Student: The target is a bacterial RidA family protein: MSDDNPGGRGVSRVNVEGLGRLPVFSHATLAGDLVFVSGTLGTLPGGFELAPGGMGGQTRQTLENIQAILEAAGVGLPDVVKVSVYVTDMSAFREMNEAYAAFFPSEPPARITLEVAGLALGALVEIECVAAKR

The starting nanobody, numbered sequentially along its chain, is: EVQLVESGGGLVQPGGSLTLSCAASGFTFSDAYLAWYRQAPGKKRELVAGVNHDGSKYYMDSVKGRFTISRDNAKNSVYLQMNSLRAEDTAVYYCAALDIWYGLKPYWGQGTLVTVSS

Here is the predicted structure of the unmutated complex.
Amino acid sequence: MSDDNPGGRGVSRVNVEGLGRLPVFSHATLAGDLVFVSGTLGTLPGGFELAPGGMGGQTRQTLENIQAILEAAGVGLPDVVKVSVYVTDMSAFREMNEAYAAFFPSEPPARITLEVAGLALGALVEIECVAAKR
Amino acid sequence: EVQLVESGGGLVQPGGSLTLSCAASGFTFSDAYLAWYRQAPGKKRELVAGVNHDGSKYYMDSVKGRFTISRDNAKNSVYLQMNSLRAEDTAVYYCAALDIWYGLKPYWGQGTLVTVSS
């Protein structure tokens, strides 16, 4: 990944070709050693349909999408230092955690989890994260 | 009012070609993510190809190299060029759009039938 900064600014943008994107955000931005990943939904590759399998299925797909964004930014899941998880139904907390734990098998990042009134596309879960380059 | 109107479907022999067109109105087309989906009888609808506002494209594996999605923002239209058609491409093809400005609501056309048979 190149840190090209047209115009001399210290921030670069990363977008993944196989993930849908809207003009009002980038998949990630890089500032110094930090990578900021946009709020990400469990959309299937190339489209806006959410993965099947409820909270667990959507959580897994969301983290797979985040992994692709991190890789495009030159980092990986082990470099994640902070995760924010937003769910629409806290009663599915265990299902979310079971899917989530597979992506952070050791030394998990700091995390917050919140219940929200709703998410785009009627999603059950949305996740954003910050990673640190070494 | 949002409208997505597909055209160009029909009967074609294996190995043949078709171009599907979708005329769109009622939303900011140039900012939208556009896609073609298809649904064969008894199957779930599946994404065939998509194109982001910046022109970057996605294709399902089984159509790569045979299908090309394109958009024309001046004509508010999205196209699917389908070459080397196979029997398994038989389906109703749907134009779809995701509009950012009014709640990220997906919009769907009524569909156009493509039948590939010898």

Tutor: All structures and binding changes here are computed, not measured, reflecting how a model rates each variant's interface.

Student: How would replacing the nanobody's leucine 98 with isoleucine and leucine 104 with phenylalanine change the interaction with the target?

Tutor: It is predicted to strengthen it, and this mutant becomes the current lead. Both positions lie in CDR3. Ile98 keeps target Phe48 but gives up Leu121, while Phe104 retains target Leu22 and Ala120 and adds Phe25 and Leu121. The larger ring may fill this hydrophobic patch better, though neither replacement can take the credit alone.

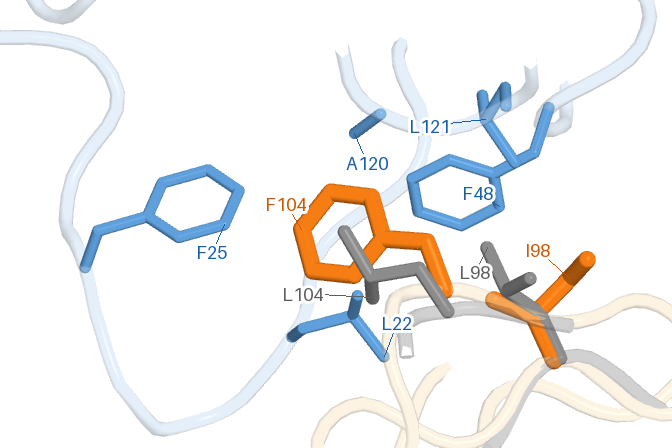
Leucine 98 to isoleucine and leucine 104 to phenylalanine, old side chains gray and new orange, with target Leu22, Phe25, Phe48, Ala120 and Leu121 in blue. The close-ups each come from a single predicted structure, whose polar contacts are dashed; some don't hold up in repeat predictions, and the text doesn't count them.

Student: Does isoleucine 100 to threonine do anything to binding at all?

Tutor: Yes, it strengthens predicted binding and is carried forward. This CDR3 residue touches target Leu22 and Val24 as isoleucine, but Pro23 and Val24 as threonine. A smaller, partly polar side chain may sit more comfortably against this loop.

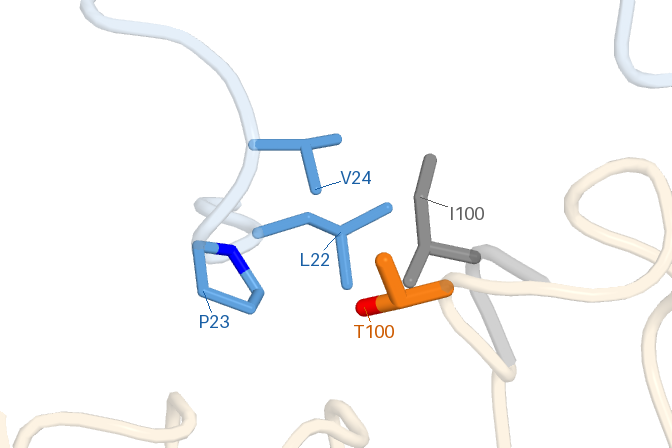
Isoleucine 100 to threonine, with target Leu22, Pro23 and Val24.

Student: Tell me whether the histidine 53 to asparagine mutant gains or loses affinity.

Tutor: It loses a great deal of predicted affinity. His53, in CDR2, lies against target Arg21, Leu22 and Pro23, whereas asparagine reaches only Pro23. The ring probably covers a stretch that the small amide cannot, so histidine stays.

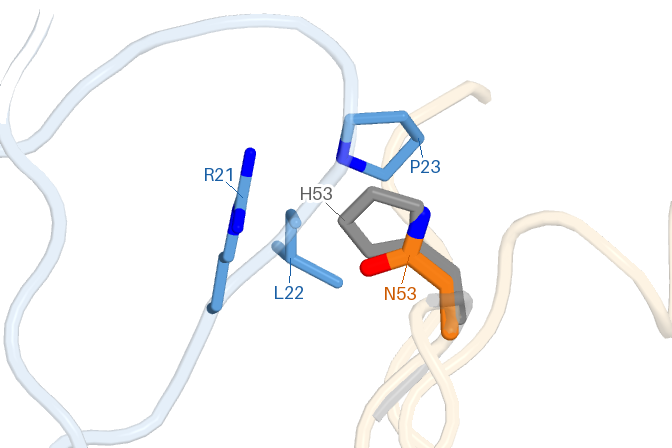
Histidine 53 to asparagine, with target Arg21, Leu22 and Pro23.

Student: How would tyrosine 33 to histidine change the interaction?

Tutor: It would weaken it sharply, by prediction. Tyr33, in CDR1, hydrogen-bonds to the backbone of target Gly46 and rests against Gly46, Gly47 and Phe48. Histidine keeps the bond and the Phe48 contact but loses the close fit against both glycines. Glycines leave the backbone exposed, and covering it with a larger ring may matter.

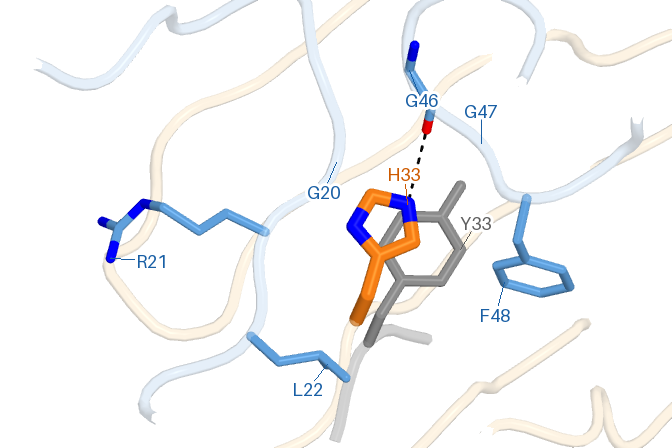
Tyrosine 33 to histidine, with target Gly46, Gly47 and Phe48.

Student: Do tyrosine 58 to tryptophan and phenylalanine 104 to glycine together affect binding?

Tutor: Yes, they greatly weaken modelled binding. In CDR2, Trp58 keeps tyrosine's contacts with target Pro45 and Gly46 and adds Gly18. Gly104, however, loses target Leu22, Phe25 and Ala120 and only grazes Leu121. Uncovering that hydrophobic patch is the likelier cause, although the replacements are not separated.

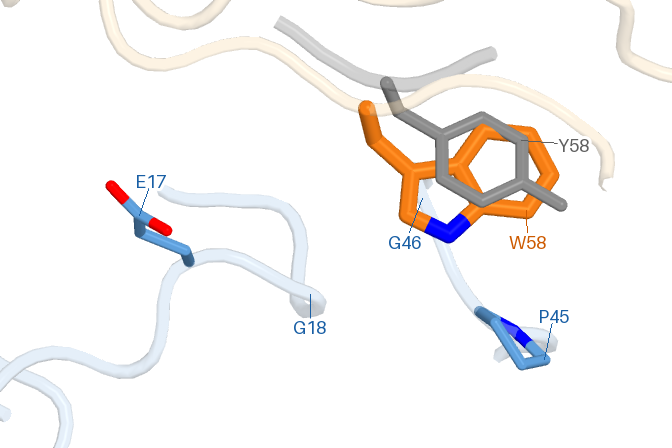
Tyrosine 58 to tryptophan, with target Glu17, Gly18, Pro45 and Gly46.

Student: Does the mutant with tyrosine 33 to proline and aspartate 54 to glutamate gain or lose affinity?

Tutor: It is predicted to lose heavily. Pro33 touches target Leu22 and Phe48 but lacks tyrosine's hydrogen bond to Gly46. Glu54, in CDR2, preserves the salt bridge to target Arg21, yet the nanobody settles differently, and its Asn52 and His53 lose that arginine. Either replacement could drive the rearrangement.

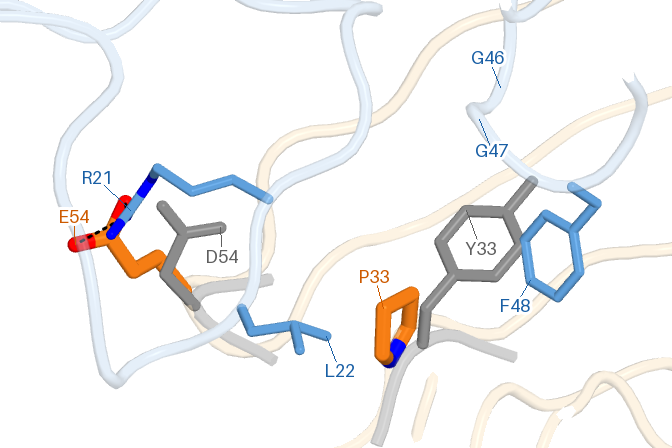
Tyrosine 33 to proline and aspartate 54 to glutamate, with target Arg21, Leu22, Gly46 and Phe48.

Student: How would asparagine 52 to serine, with aspartate 99 to glutamate, change the interaction?

Tutor: It is expected to strengthen it, and both join the current lead. The contacts don't explain why. Asn52, in CDR2, leans on target Arg21 and hydrogen-bonds to its backbone, while serine only brushes it. Position 99, in CDR3, has no consistent target contact either way, and the nanobody's Tyr33 fits less closely against target Gly46.

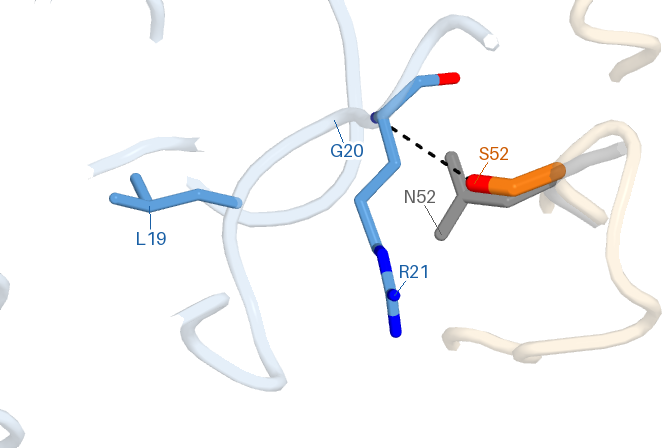
Asparagine 52 to serine, with target Leu19, Gly20 and Arg21.

Student: On this new lead, does histidine 53 to asparagine do anything to binding?

Tutor: Yes, it again weakens predicted binding severely. With histidine, the position spans target Arg21, Leu22 and Pro23; with asparagine, the nanobody cannot be placed reliably. The ring seems to matter in both backgrounds.

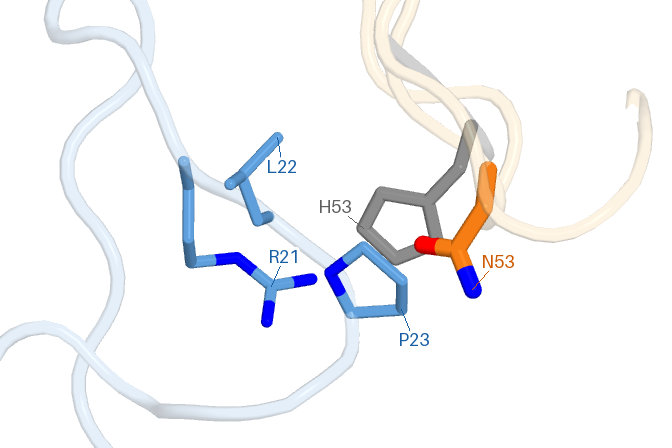
Histidine 53 to asparagine, beside target Arg21, Leu22 and Pro23.

Student: Tell me whether serine 52 to aspartate gains or loses affinity.

Tutor: It loses substantially in the prediction. Like serine, aspartate hardly meets target Arg21, so its charge earns no salt bridge. The nanobody's Ile98 also loses target Leu22, and its Phe104 loses target Ala120. An unpaired negative charge near the nanobody's own Asp54 may be costly.

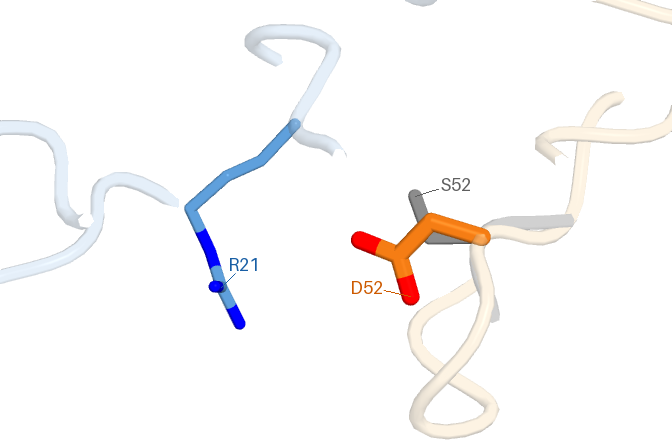
Serine 52 to aspartate, with target Arg21.

Student: How would histidine 53 to methionine plus tyrosine 58 to histidine change the interaction?

Tutor: It would weaken it greatly, according to the model. In the current lead, His53 covers target Arg21 through Pro23, and Tyr58 covers target Pro45 and Gly46. The mutant has no trustworthy placement, so its contacts are unknown. Disturbing the hold on two loops may be too much, but the blame cannot be divided.

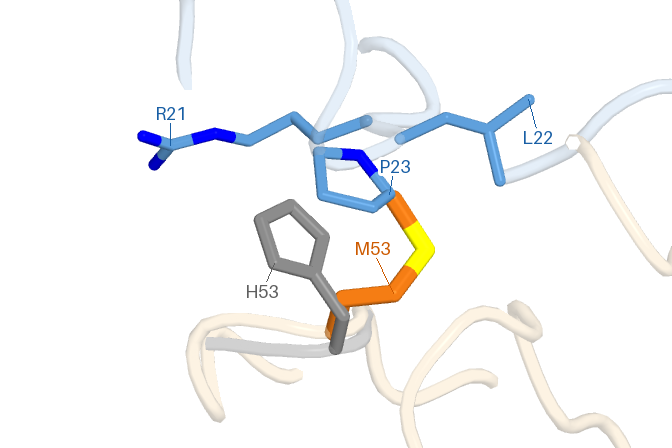
Histidine 53 to methionine, overlaid on the current lead's pose, with target Arg21, Leu22 and Pro23.

Student: Do tyrosine 33 to aspartate and isoleucine 98 to leucine alter binding at all?

Tutor: Yes, computed binding is far weaker. Tyr33 ordinarily engages target Gly46 through Phe48, and Ile98 touches target Leu22 and Phe48, but the mutant's arrangement is uncertain. Since leucine is the starting residue at 98, I suspect the short, charged aspartate more, though this pair cannot prove it.

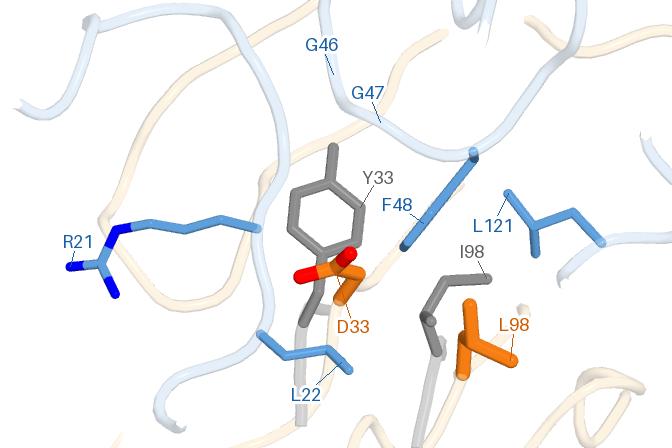
Tyrosine 33 to aspartate and isoleucine 98 to leucine, with target Leu22, Gly46, Gly47 and Phe48.

Student: Does the threonine 100 to leucine mutant gain or lose affinity?

Tutor: It loses much of its predicted affinity. Leucine keeps target Val24 but trades Pro23 for Leu22. Meanwhile, the nanobody's Ile98 loses target Leu22, and its Trp101 and Phe104 lose target Val24. Extra bulk may crowd these neighbors, which would also fit threonine outperforming isoleucine.

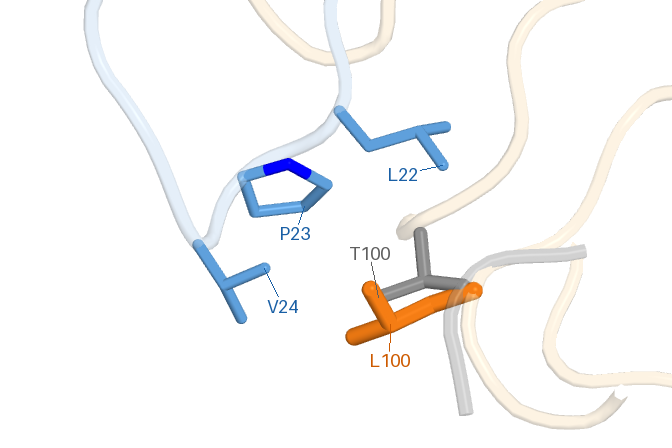
Threonine 100 to leucine, with target Leu22, Pro23 and Val24.

Student: How would phenylalanine 104 to arginine change the interaction?

Tutor: It is predicted to weaken it drastically. Phe104 nestles among target Leu22, Val24, Phe25 and Ala120, and no dependable complex emerges with arginine. Those nonpolar side chains probably offer little to compensate for burying a charge.

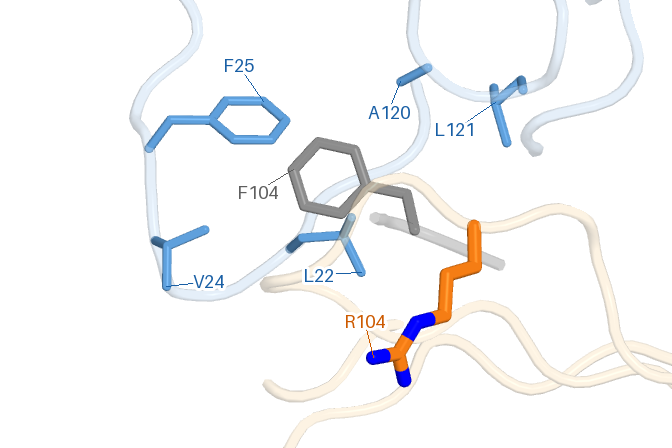
Phenylalanine 104 to arginine, overlaid on the current lead's pose, with target Leu22, Val24, Phe25 and Ala120.

Student: Does aspartate 54 to lysine do anything to binding?

Tutor: Yes, modelled binding falls steeply. Asp54 forms a salt bridge with target Arg21, while the lysine mutant cannot be positioned with confidence. Reversing the charge presumably turns attraction into repulsion.

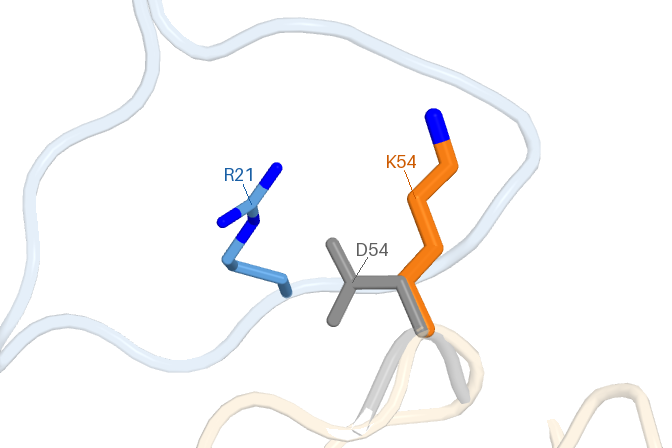
Aspartate 54 to lysine, overlaid on the current lead's pose, with target Arg21.

Student: Tell me whether phenylalanine 104 to tyrosine gains or loses affinity.

Tutor: It loses predicted affinity, though less than with arginine. Tyrosine keeps target Leu22, Phe25 and Ala120 and swaps Val24 for Leu121. The nanobody's Gly103 gains a backbone hydrogen bond with target Leu121, while its Ile98 loses target Leu22. The ring apparently still suits the patch, but the polar hydroxyl may disturb its seating.

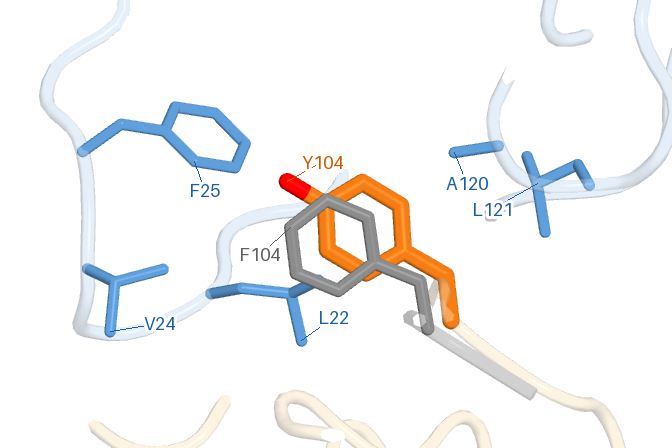
Phenylalanine 104 to tyrosine, with target Leu22, Val24, Phe25, Ala120 and Leu121.

Student: How would tyrosine 58 to glutamate change the interaction?

Tutor: It is expected to weaken it severely. Tyr58 lies against target Pro45 and Gly46, and with glutamate the binding arrangement is unresolved. Aromatic rings stack well on proline, and a flexible carboxylate is probably a poor substitute.

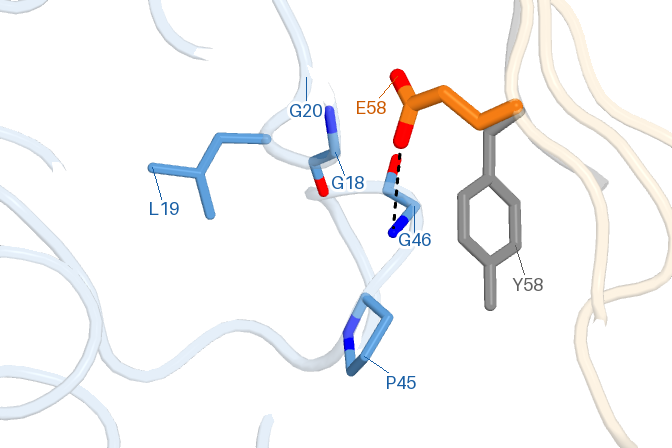
Tyrosine 58 to glutamate, with target Gly18, Pro45 and Gly46.

Student: Does combining histidine 53 to asparagine with tyrosine 58 to asparagine gain or lose affinity?

Tutor: It loses a great deal, by prediction. The rings that cover target Arg21 through Pro23, and Pro45 and Gly46, are both gone, and no reliable placement remains. Asparagine at 53 is already damaging alone, so this says little about position 58.

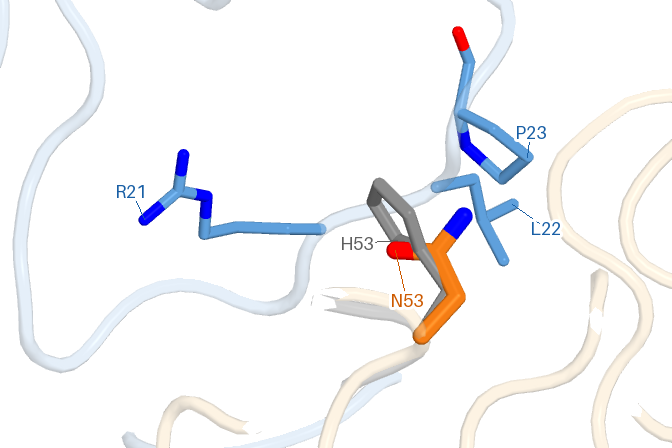
Histidine 53 to asparagine, overlaid on the current lead's pose, with target Arg21, Leu22 and Pro23.

Student: Which design comes out best overall?

Tutor: The current lead, which carries asparagine 52 to serine, leucine 98 to isoleucine, aspartate 99 to glutamate, isoleucine 100 to threonine and leucine 104 to phenylalanine. Its predicted binding is far better than the starting nanobody's, and its interface is modelled with confidence.

Its sequence is: EVQLVESGGGLVQPGGSLTLSCAASGFTFSDAYLAWYRQAPGKKRELVAGVSHDGSKYYMDSVKGRFTISRDNAKNSVYLQMNSLRAEDTAVYYCAAIETWYGFKPYWGQGTLVTVSS

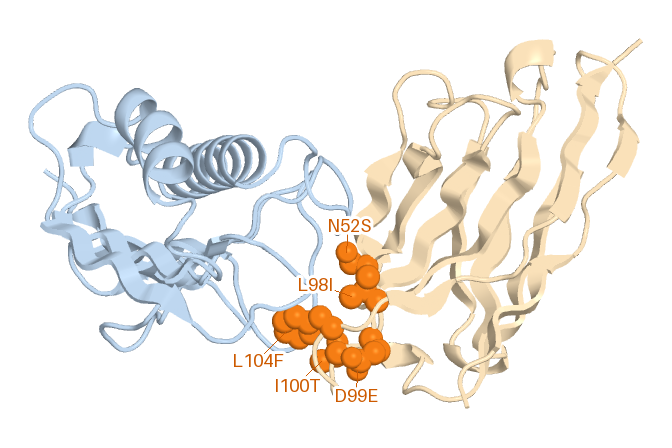
The whole final complex, target pale blue and nanobody pale orange, with side chains that differ from the start as orange spheres.

Student: What does this target want from a binder?

Tutor: The predictions favor rings laid against its loops, supported by a salt bridge. On the nanobody, that means tyrosine at 33 for target Gly46 through Phe48, histidine at 53 for target Arg21 through Pro23, and tyrosine at 58 for target Pro45 and Gly46. Phenylalanine at 104 suits the nonpolar patch of target Leu22, Val24, Phe25 and Ala120, while aspartate at 54 pairs with target Arg21.

Compact threonine is preferred at 100, against target Pro23 and Val24. The nanobody's Ile98 supplies hydrophobic contact with target Leu22 and Phe48, although its individual benefit, like those of serine at 52 and glutamate at 99, is unresolved.

The predictions argue against shrinking or removing the rings, putting leucine at 100, making 54 positive, making 52 or 58 negative, and bringing a positive charge or even a hydroxyl to 104.